# Designing a minibinder for an anti-sigma regulatory factor

The target was an anti-sigma regulatory factor from unclassified Spirulinaceae.

Target sequence: MADERPRQFHLHLNTDLELLGYLLQQFEAFVWPHLCRQPTTYSPARGQELYWQCQIALAEGFTNAVRHAHRTLPTLTPIDIEIQLWSDYLEMRIGDRGAPFDLRSRLYAALQEGENADREGGRGLRWMSQLMDTIDYVRTADGRNILILGKRLGAGDR

Starting binder: QRRSRVRRMRELLKFLAKLWDEFGDEDDDDFLLIAAALISYQFGGNGAYPWRYYDREEARKLLKSFRKEFPDYDDDDFDFPDDDR

Structure prediction before any mutation:
Amino acid sequence: MADERPRQFHLHLNTDLELLGYLLQQFEAFVWPHLCRQPTTYSPARGQELYWQCQIALAEGFTNAVRHAHRTLPTLTPIDIEIQLWSDYLEMRIGDRGAPFDLRSRLYAALQEGENADREGGRGLRWMSQLMDTIDYVRTADGRNILILGKRLGAGDR
Amino acid sequence: QRRSRVRRMRELLKFLAKLWDEFGDEDDDDFLLIAAALISYQFGGNGAYPWRYYDREEARKLLKSFRKEFPDYDDDDFDFPDDDR
């Protein structure tokens, strides 16, 4: 990471799939200008690719929180979105209040699917594992699970 | 404006087609919903149409309809949806 301060974006959403469109709109407003409209070290086509990779991974993380982590929780249960954007790196954090083992089990299944693909649980997280450079999972002291997704913003390897 | 929107939609469909070819599974509910949401958002967002969430069955129908309408996303200029609405 560079020593520059990132631009930051925070959003708190209810457990409601109808909010996916609103999330996509907020992501575009925050991220699209930096990846696709301003001069960068990478081509406009590469910027669009990076943009959609991150947007799809965010959408998958939100959908996972609504449909799986919060399956038995009330609609008003918050899902916390944080995005930090550097010139060369994007980090997204998706916080939920589900059980502490559910996401870890599903991430493990997703990472193993390539060798023995007979996984119902792994399919829902395939995109983030294929599109993002880093995936981390932490449990906070205040009872949240935080999925942390990272992407290097550059020309990339061929 | 019209050309920029069609180009952006064309590039999104090319990107989604690559994901489908590489990792696609029509029985993956989360992929179908996410792909449909992205297409619906891009098609109607910031324009005349507010975004709508589609249930799983509607998302599948929407994606199949878009794939039929834009089967050769590398070769064709699409008619802009705005002109038909």
């Amino acid at each position: 990471m560079a020593d520059e301060r990132p631009r930051q974006f925070h959003l708190h959403l209810n457990t409601d799939l109808e909010l996916l469109g609103y999330l996509l709109q907020q992501f575009e407003a925050f991220v699209w200008p930096h990846l696709c409209r301003q001069p960068t070290t990478y081509s406009p086509a590469r910027g669009q690719e990076l943009y959609w990779q991150c947007q799809i991974a965010l959408a998958e993380g939100f959908t996972n929180a609504v449909r799986h982590a919060h399956r038995t929780l009330p609609t008003l249960t918050p899902i916390d979105i944080e995005i930090q954007l550097w010139s060369d790196y994007l980090e997204m954090r998706i916080g939920d209040r589900g059980a502490p083992f559910d996401l870890r089990s599903r991430l493990y299944a997703a990472l193993q699917e390539g060798e023995n693909a007979d996984r119902e649980g792994g399919r829902g997280l395939r995109w983030m594992s294929q599109l993002m450079d880093t995936i981390d999972y932490v449990r906070t002291a205040d009872g949240r699970n935080i999925l942390i997704l990272g992407k290097r913003l550059g020309a990339g390897d061929r | 404006q019209r050309r920029s929107r069609v180009r952006r939609m064309r590039e999104l469909l090319k990107f989604l087609a690559k994901l489908w070819d590489e990792f696609g599974d029509e029985d993956d509910d989360d992929f179908l919903l996410i792909a449909a949401a992205l297409i619906s958002y891009q098609f109607g967002g910031n324009g005349a149409y507010p975004w709508r969430y589609y249930d799983r069955e509607e998302a599948r129908k929407l994606l199949k309809s878009f794939r039929k309408e834009f089967p050769d996303y590398d070769d064709d200029d699409f008619d802009f949806p705005d002109d038909d609405r």

Every complex described here was modeled, and every binding outcome was predicted rather than measured.

## The two binding helices and nearby loops

Trial 1 made the binder substitutions R8S and A37I and scored below the start, which remained the current lead. Arg8 had formed a salt bridge with target Glu28, and Ala37 had rested against target Leu20. The variant could not be placed reliably, so the lost charge and crowding by isoleucine were only possible explanations.

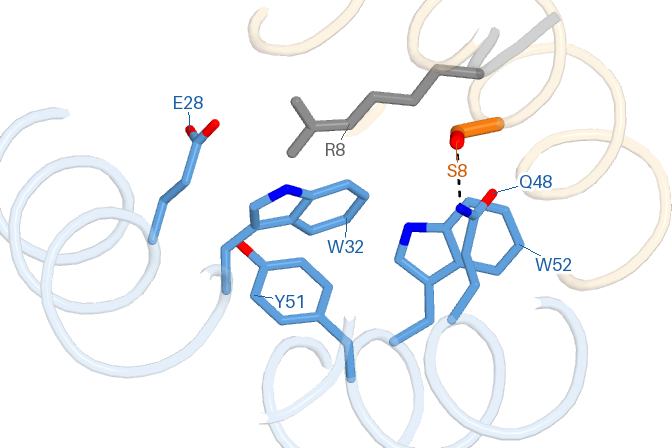
R8S near target Glu28 and Trp52, with the old side chain gray, the new one orange and target residues blue. Throughout, dashed lines are the polar contacts of just the one model drawn; the text follows the consensus of the predictions, so the two can differ.

In trial 2, L38M, A48P and L62T were computed to be favorable and were kept. Met38, in helix 2, retained leucine's contacts with target Leu24 and Ile56, while binder Leu19 and Phe31 also reached Ile56. Loop residue Pro48 grazed target Glu18, and position 62, in helix 3, stayed uninvolved. Flexible methionine may have let its neighbors settle, though its effect was not isolated.

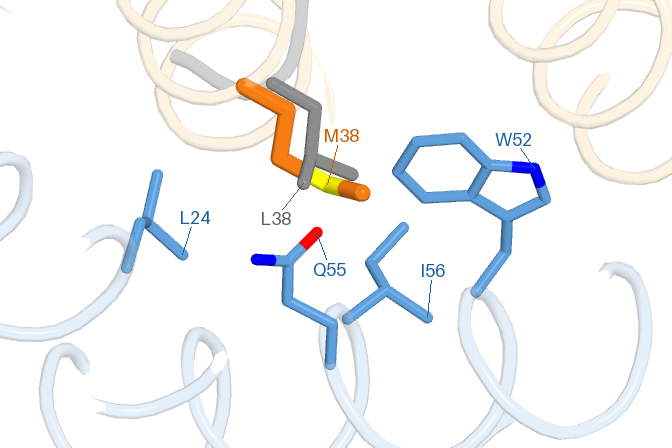
L38M among target Leu24, Trp52 and Ile56.

Trial 3, D28F with Y49R, scored about level with the current lead and was not adopted. Both loop positions lost faint contacts, Asp28 with target Arg123 and Trp127, and Tyr49 with target Leu17. Binder Asp25 lost a salt bridge to target Arg123, while binder Trp51 gained packing against target Glu18. These changes were apparently minor or offsetting.

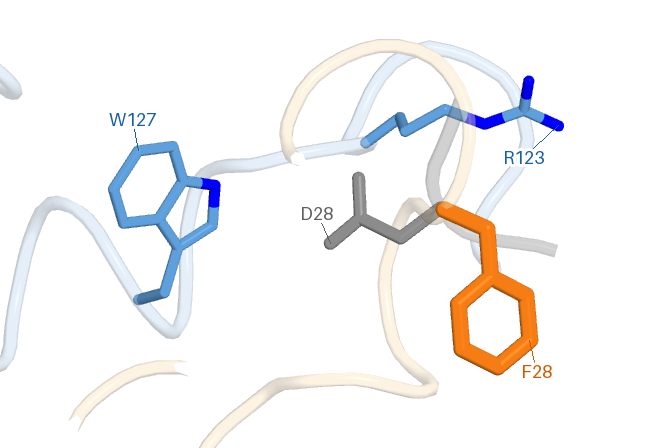
D28F with target Arg123 and Trp127.

With E11P, D27N, D29E and Y41H in trial 4, predicted affinity rose, and all four were carried forward. Pro11, in helix 1, lay against target Trp52, which glutamate had only brushed, plausibly offering the indole a better nonpolar partner. His41, in helix 2, preserved tyrosine's contacts with target Leu24, Gln25 and Glu28, including the hydrogen bond to Glu28. Positions 27 and 29 lost marginal contacts with target arginines.

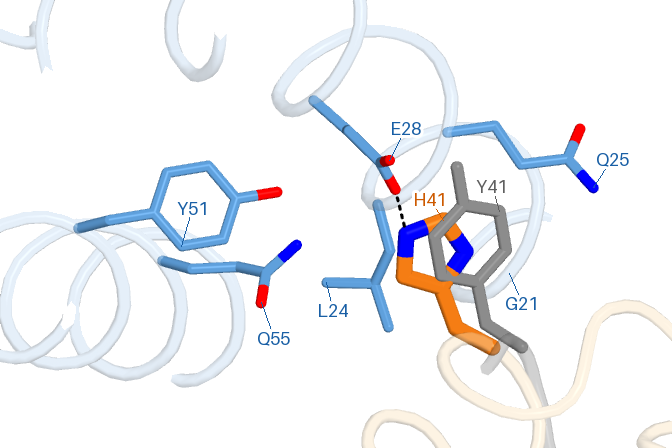
Y41H beside target Leu24, Gln25 and Glu28.

## Around target Trp52, Ile56 and Leu20

Trial 5 combined P11M, L12I, F15L and D28V and scored far below the current lead. In helix 1, Met11 met target Gln48 instead of Trp52, Ile12 stayed on Trp52, and Leu15 kept Trp52 and Ile56 but lost Gln53. The binder shifted, and its Ile34 left target Ile56. Losing the broad aromatic face of Phe15 may have contributed.

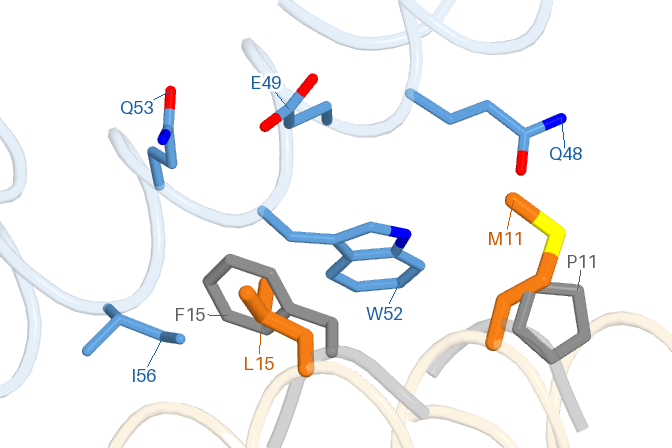
F15L and P11M with target Gln48, Trp52, Gln53 and Ile56.

Trial 6, N27E with M38V, was inferior by the score. Position 27 had no stable partner either way. Met38 had pressed against target Trp52 and Ile56, whereas valine only skimmed Leu24, Gln55 and Ile56, suggesting that it was too short to fill the space.

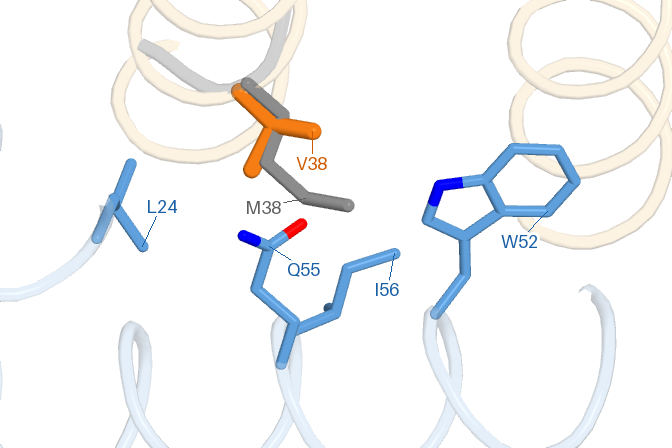
M38V with target Leu24, Trp52, Gln55 and Ile56.

For L16K, N27M and Q42L in trial 7, predicted affinity fell sharply. Binder Leu16 and Gln42 had lightly touched target Ile56 and Trp52, respectively, and no dependable model of the new complex emerged. Placing a charge near nonpolar Ile56 may have been costly, but such faint contacts did not establish a cause.

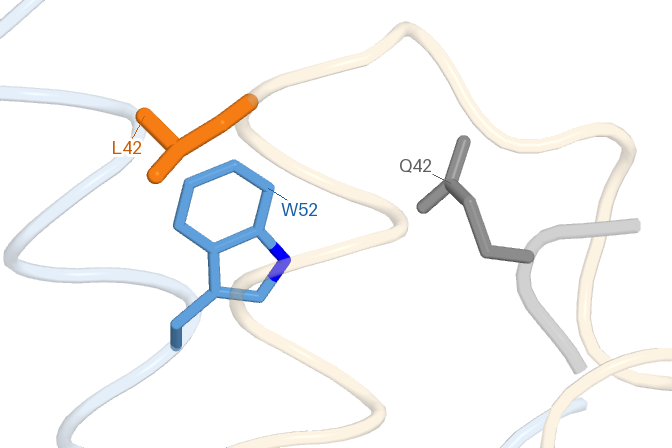
Q42L near target Trp52, with the variant overlaid on the earlier pose.

Trial 8 introduced D28E, L33S and A37S, which were computed to be unfavorable. In helix 2, Leu33 had covered target Leu17, but Ser33 merely grazed target Arg67. Ser37 remained against target Leu20, and Glu28 had no lasting contact. The polar serines probably suited this leucine patch poorly.

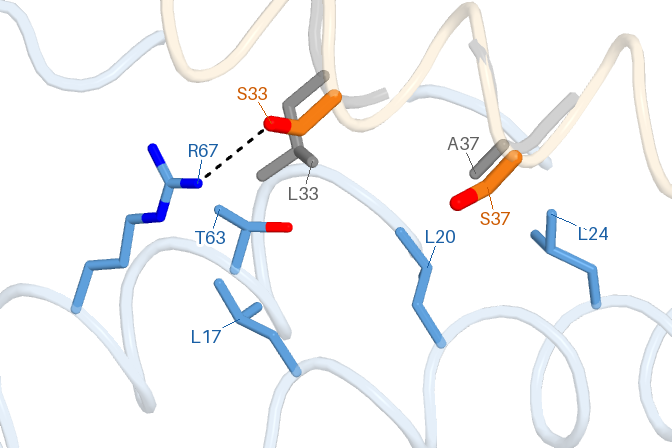
A37S and L33S with target Leu17, Leu20 and Arg67.

L16M and I34E, in trial 9, were far inferior by the score. Ile34, in helix 2, had nestled against target Ile56, Ala59 and Glu60. The variant's placement was uncertain, but glutamate there would presumably have buried a negative charge beside another. A contribution from Met16 could not be excluded.

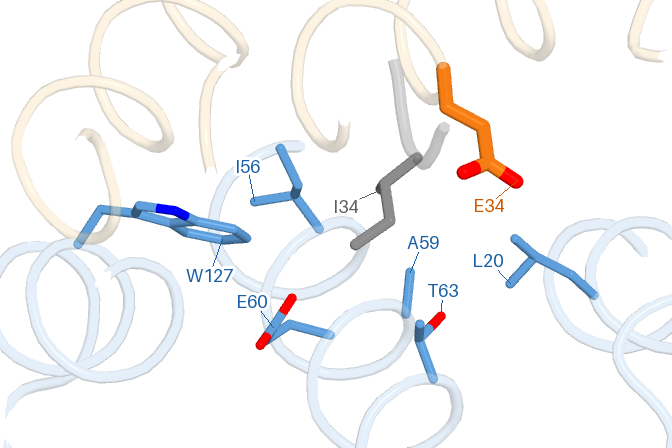
I34E near target Ile56, Ala59 and Glu60, with the variant overlaid on the earlier pose.

## The periphery and the target Trp127 edge

Trial 10 paired L32F with R85A and scored below the current lead. Neither position, in helix 2 and at the binder's C-terminus, engaged the target steadily before or after. Binder Asn27 gained a backbone hydrogen bond to target Arg123, so the contacts left the decline unexplained.

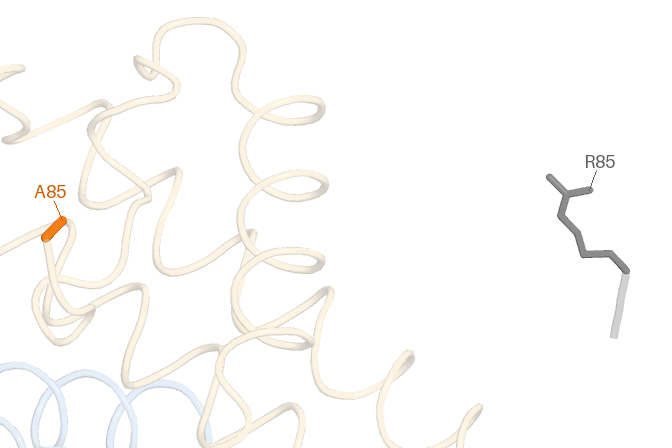
R85A, with the old binder overlaid on the new pose and no target residue near enough to draw.

Trial 11, R8K with F23N, was superior by the score and became the current lead. Position 8 by then had no persistent partner, and lysine found none. Phe23, in helix 1, had leaned on target Trp127 and Gln130. Asn23 kept the Trp127 contact and added hydrogen bonds to target Arg126, including through the backbone, suggesting that this edge suited a polar residue.

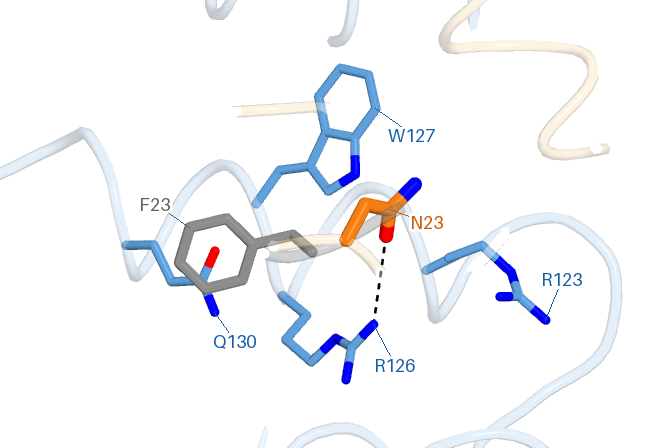
F23N beside target Arg126, Trp127 and Gln130.

## Helix 2 and the loop beyond it

When trial 12 made I34L and H41Y, predicted affinity fell. In a shifted complex, Leu34 touched target Ile56 and Trp127 but no longer Ala59 or Glu60. Tyr41 hydrogen-bonded to the backbone of target Gln25 instead of Glu28. Binder Asp30 lost its salt bridge to target Arg67, and new bridges from binder Lys8 and Lys18 apparently did not compensate. Side-chain shape at position 34 may have mattered alongside hydrophobicity.

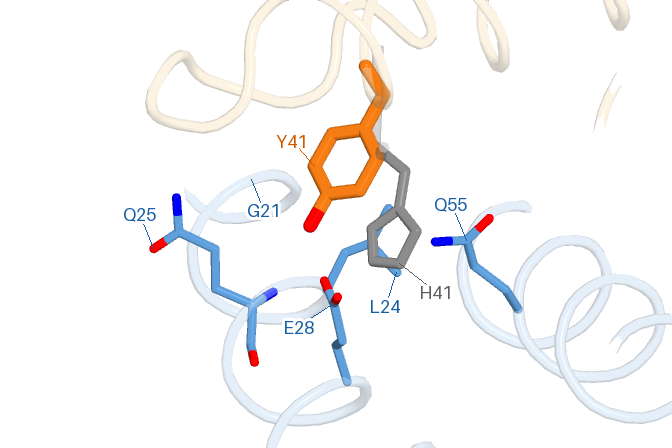
H41Y near target Leu24, Gln25 and Glu28, with the old binder overlaid on the new pose.

In trial 13, E29Q and I34T were computed to be unfavorable. Position 29 lost a slight contact with target Arg67, and the binder moved. Thr34 kept target Ile56 and Ala59 and hydrogen-bonded to Glu60, but that bond may not have repaid the lost nonpolar bulk.

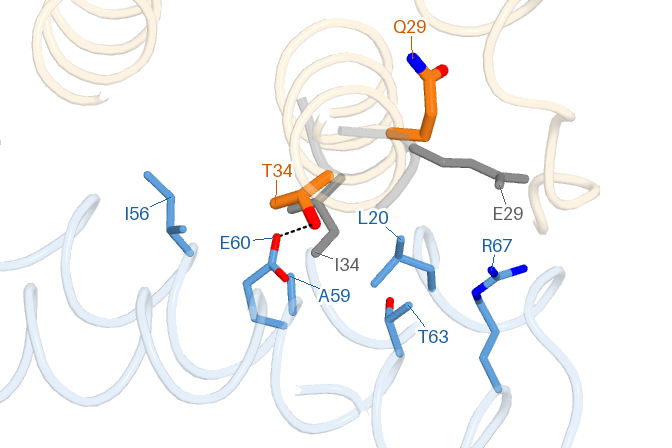
I34T and E29Q with target Ile56, Ala59, Glu60 and Arg67.

Trial 14, L19A with W51V, scored above the current lead and replaced it. Ala19, in helix 1, met target Trp127 in place of Ile56 and Leu131. In the loop, Trp51 had only brushed target Glu18 and Gly21, whereas Val51 settled against Leu17 and Glu18 and made a backbone hydrogen bond to Glu18. Binder Asp30 and Leu33 also gained packing, although Asn23 lost its backbone bond. The smaller side chains perhaps allowed closer seating.

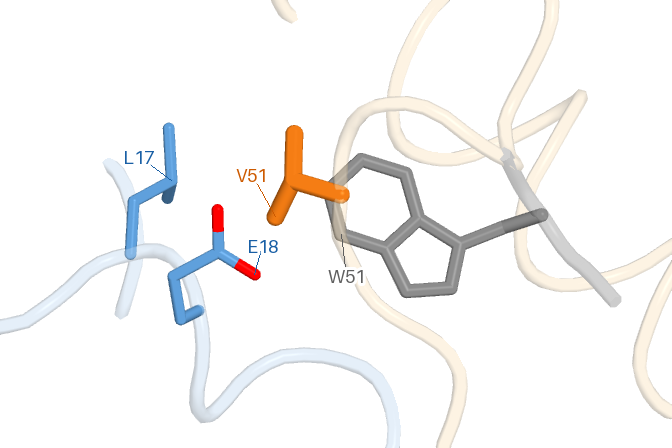
W51V beside target Leu17 and Glu18, with the old binder overlaid on the new pose.

With L12V, L33M, M38Y and G47Q in trial 15, predicted affinity fell steeply, and no trustworthy arrangement was found. All four binder positions had held contacts: Leu12 with target Trp52, Leu33 with Leu17 and Leu20, Met38 with Trp52 and Ile56, and the Gly47 backbone with Gln25. Tyrosine may have crowded the core, or replacing glycine may have strained the loop.

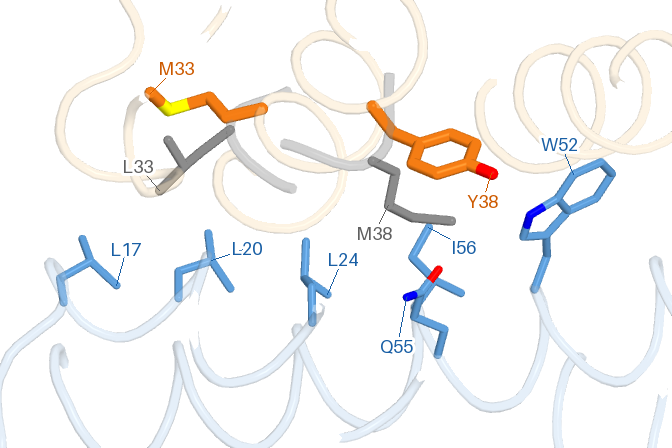
M38Y and L33M near target Leu17, Leu20, Trp52 and Ile56, with the variant overlaid on the earlier pose.

## The whole interface

The best design came from trial 14 and scored far above the start. It carried R8K, E11P, L19A, F23N, D27N, D29E, L38M, Y41H, A48P, W51V and L62T.

Final binder: QRRSRVRKMRPLLKFLAKAWDENGDENDEDFLLIAAAMISHQFGGNGPYPVRYYDREEARKTLKSFRKEFPDYDDDDFDFPDDDR

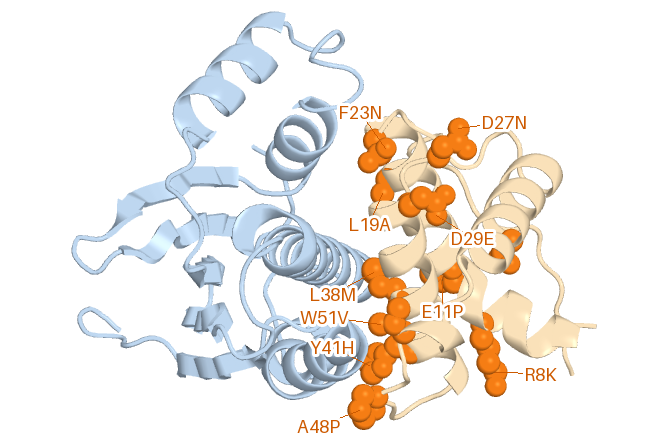
The final complex, with the target pale blue, the binder pale orange and side chains that differ from the start as orange spheres.

The predictions favored a closely fitted nonpolar core, although substitutions always came in groups, so individual preferences remained inferences. Binder Pro11, Leu12, aromatic Phe15 and flexible Met38 covered target Trp52, while branched Ile34 fitted against target Ile56, Ala59 and Glu60. Binder Leu33 and small Ala37 served the target's Leu17 and Leu20 patch, and binder Ala19 and Phe31 met target Trp127.

Around that core, the models favored acidic Asp30 opposite target Arg67, His41 beside target Gln25, and compact loop residues. Binder Asn46 and Gly47 made backbone hydrogen bonds to Gln25, Val51 made one to target Glu18, and Pro48 rested on target Gly21 and Tyr22. The predictions argued against polar side chains at binder positions 33, 34 and 37, added bulk at 37, a reshaped Ile34, a smaller residue at 15, and short or bulky replacements for Met38.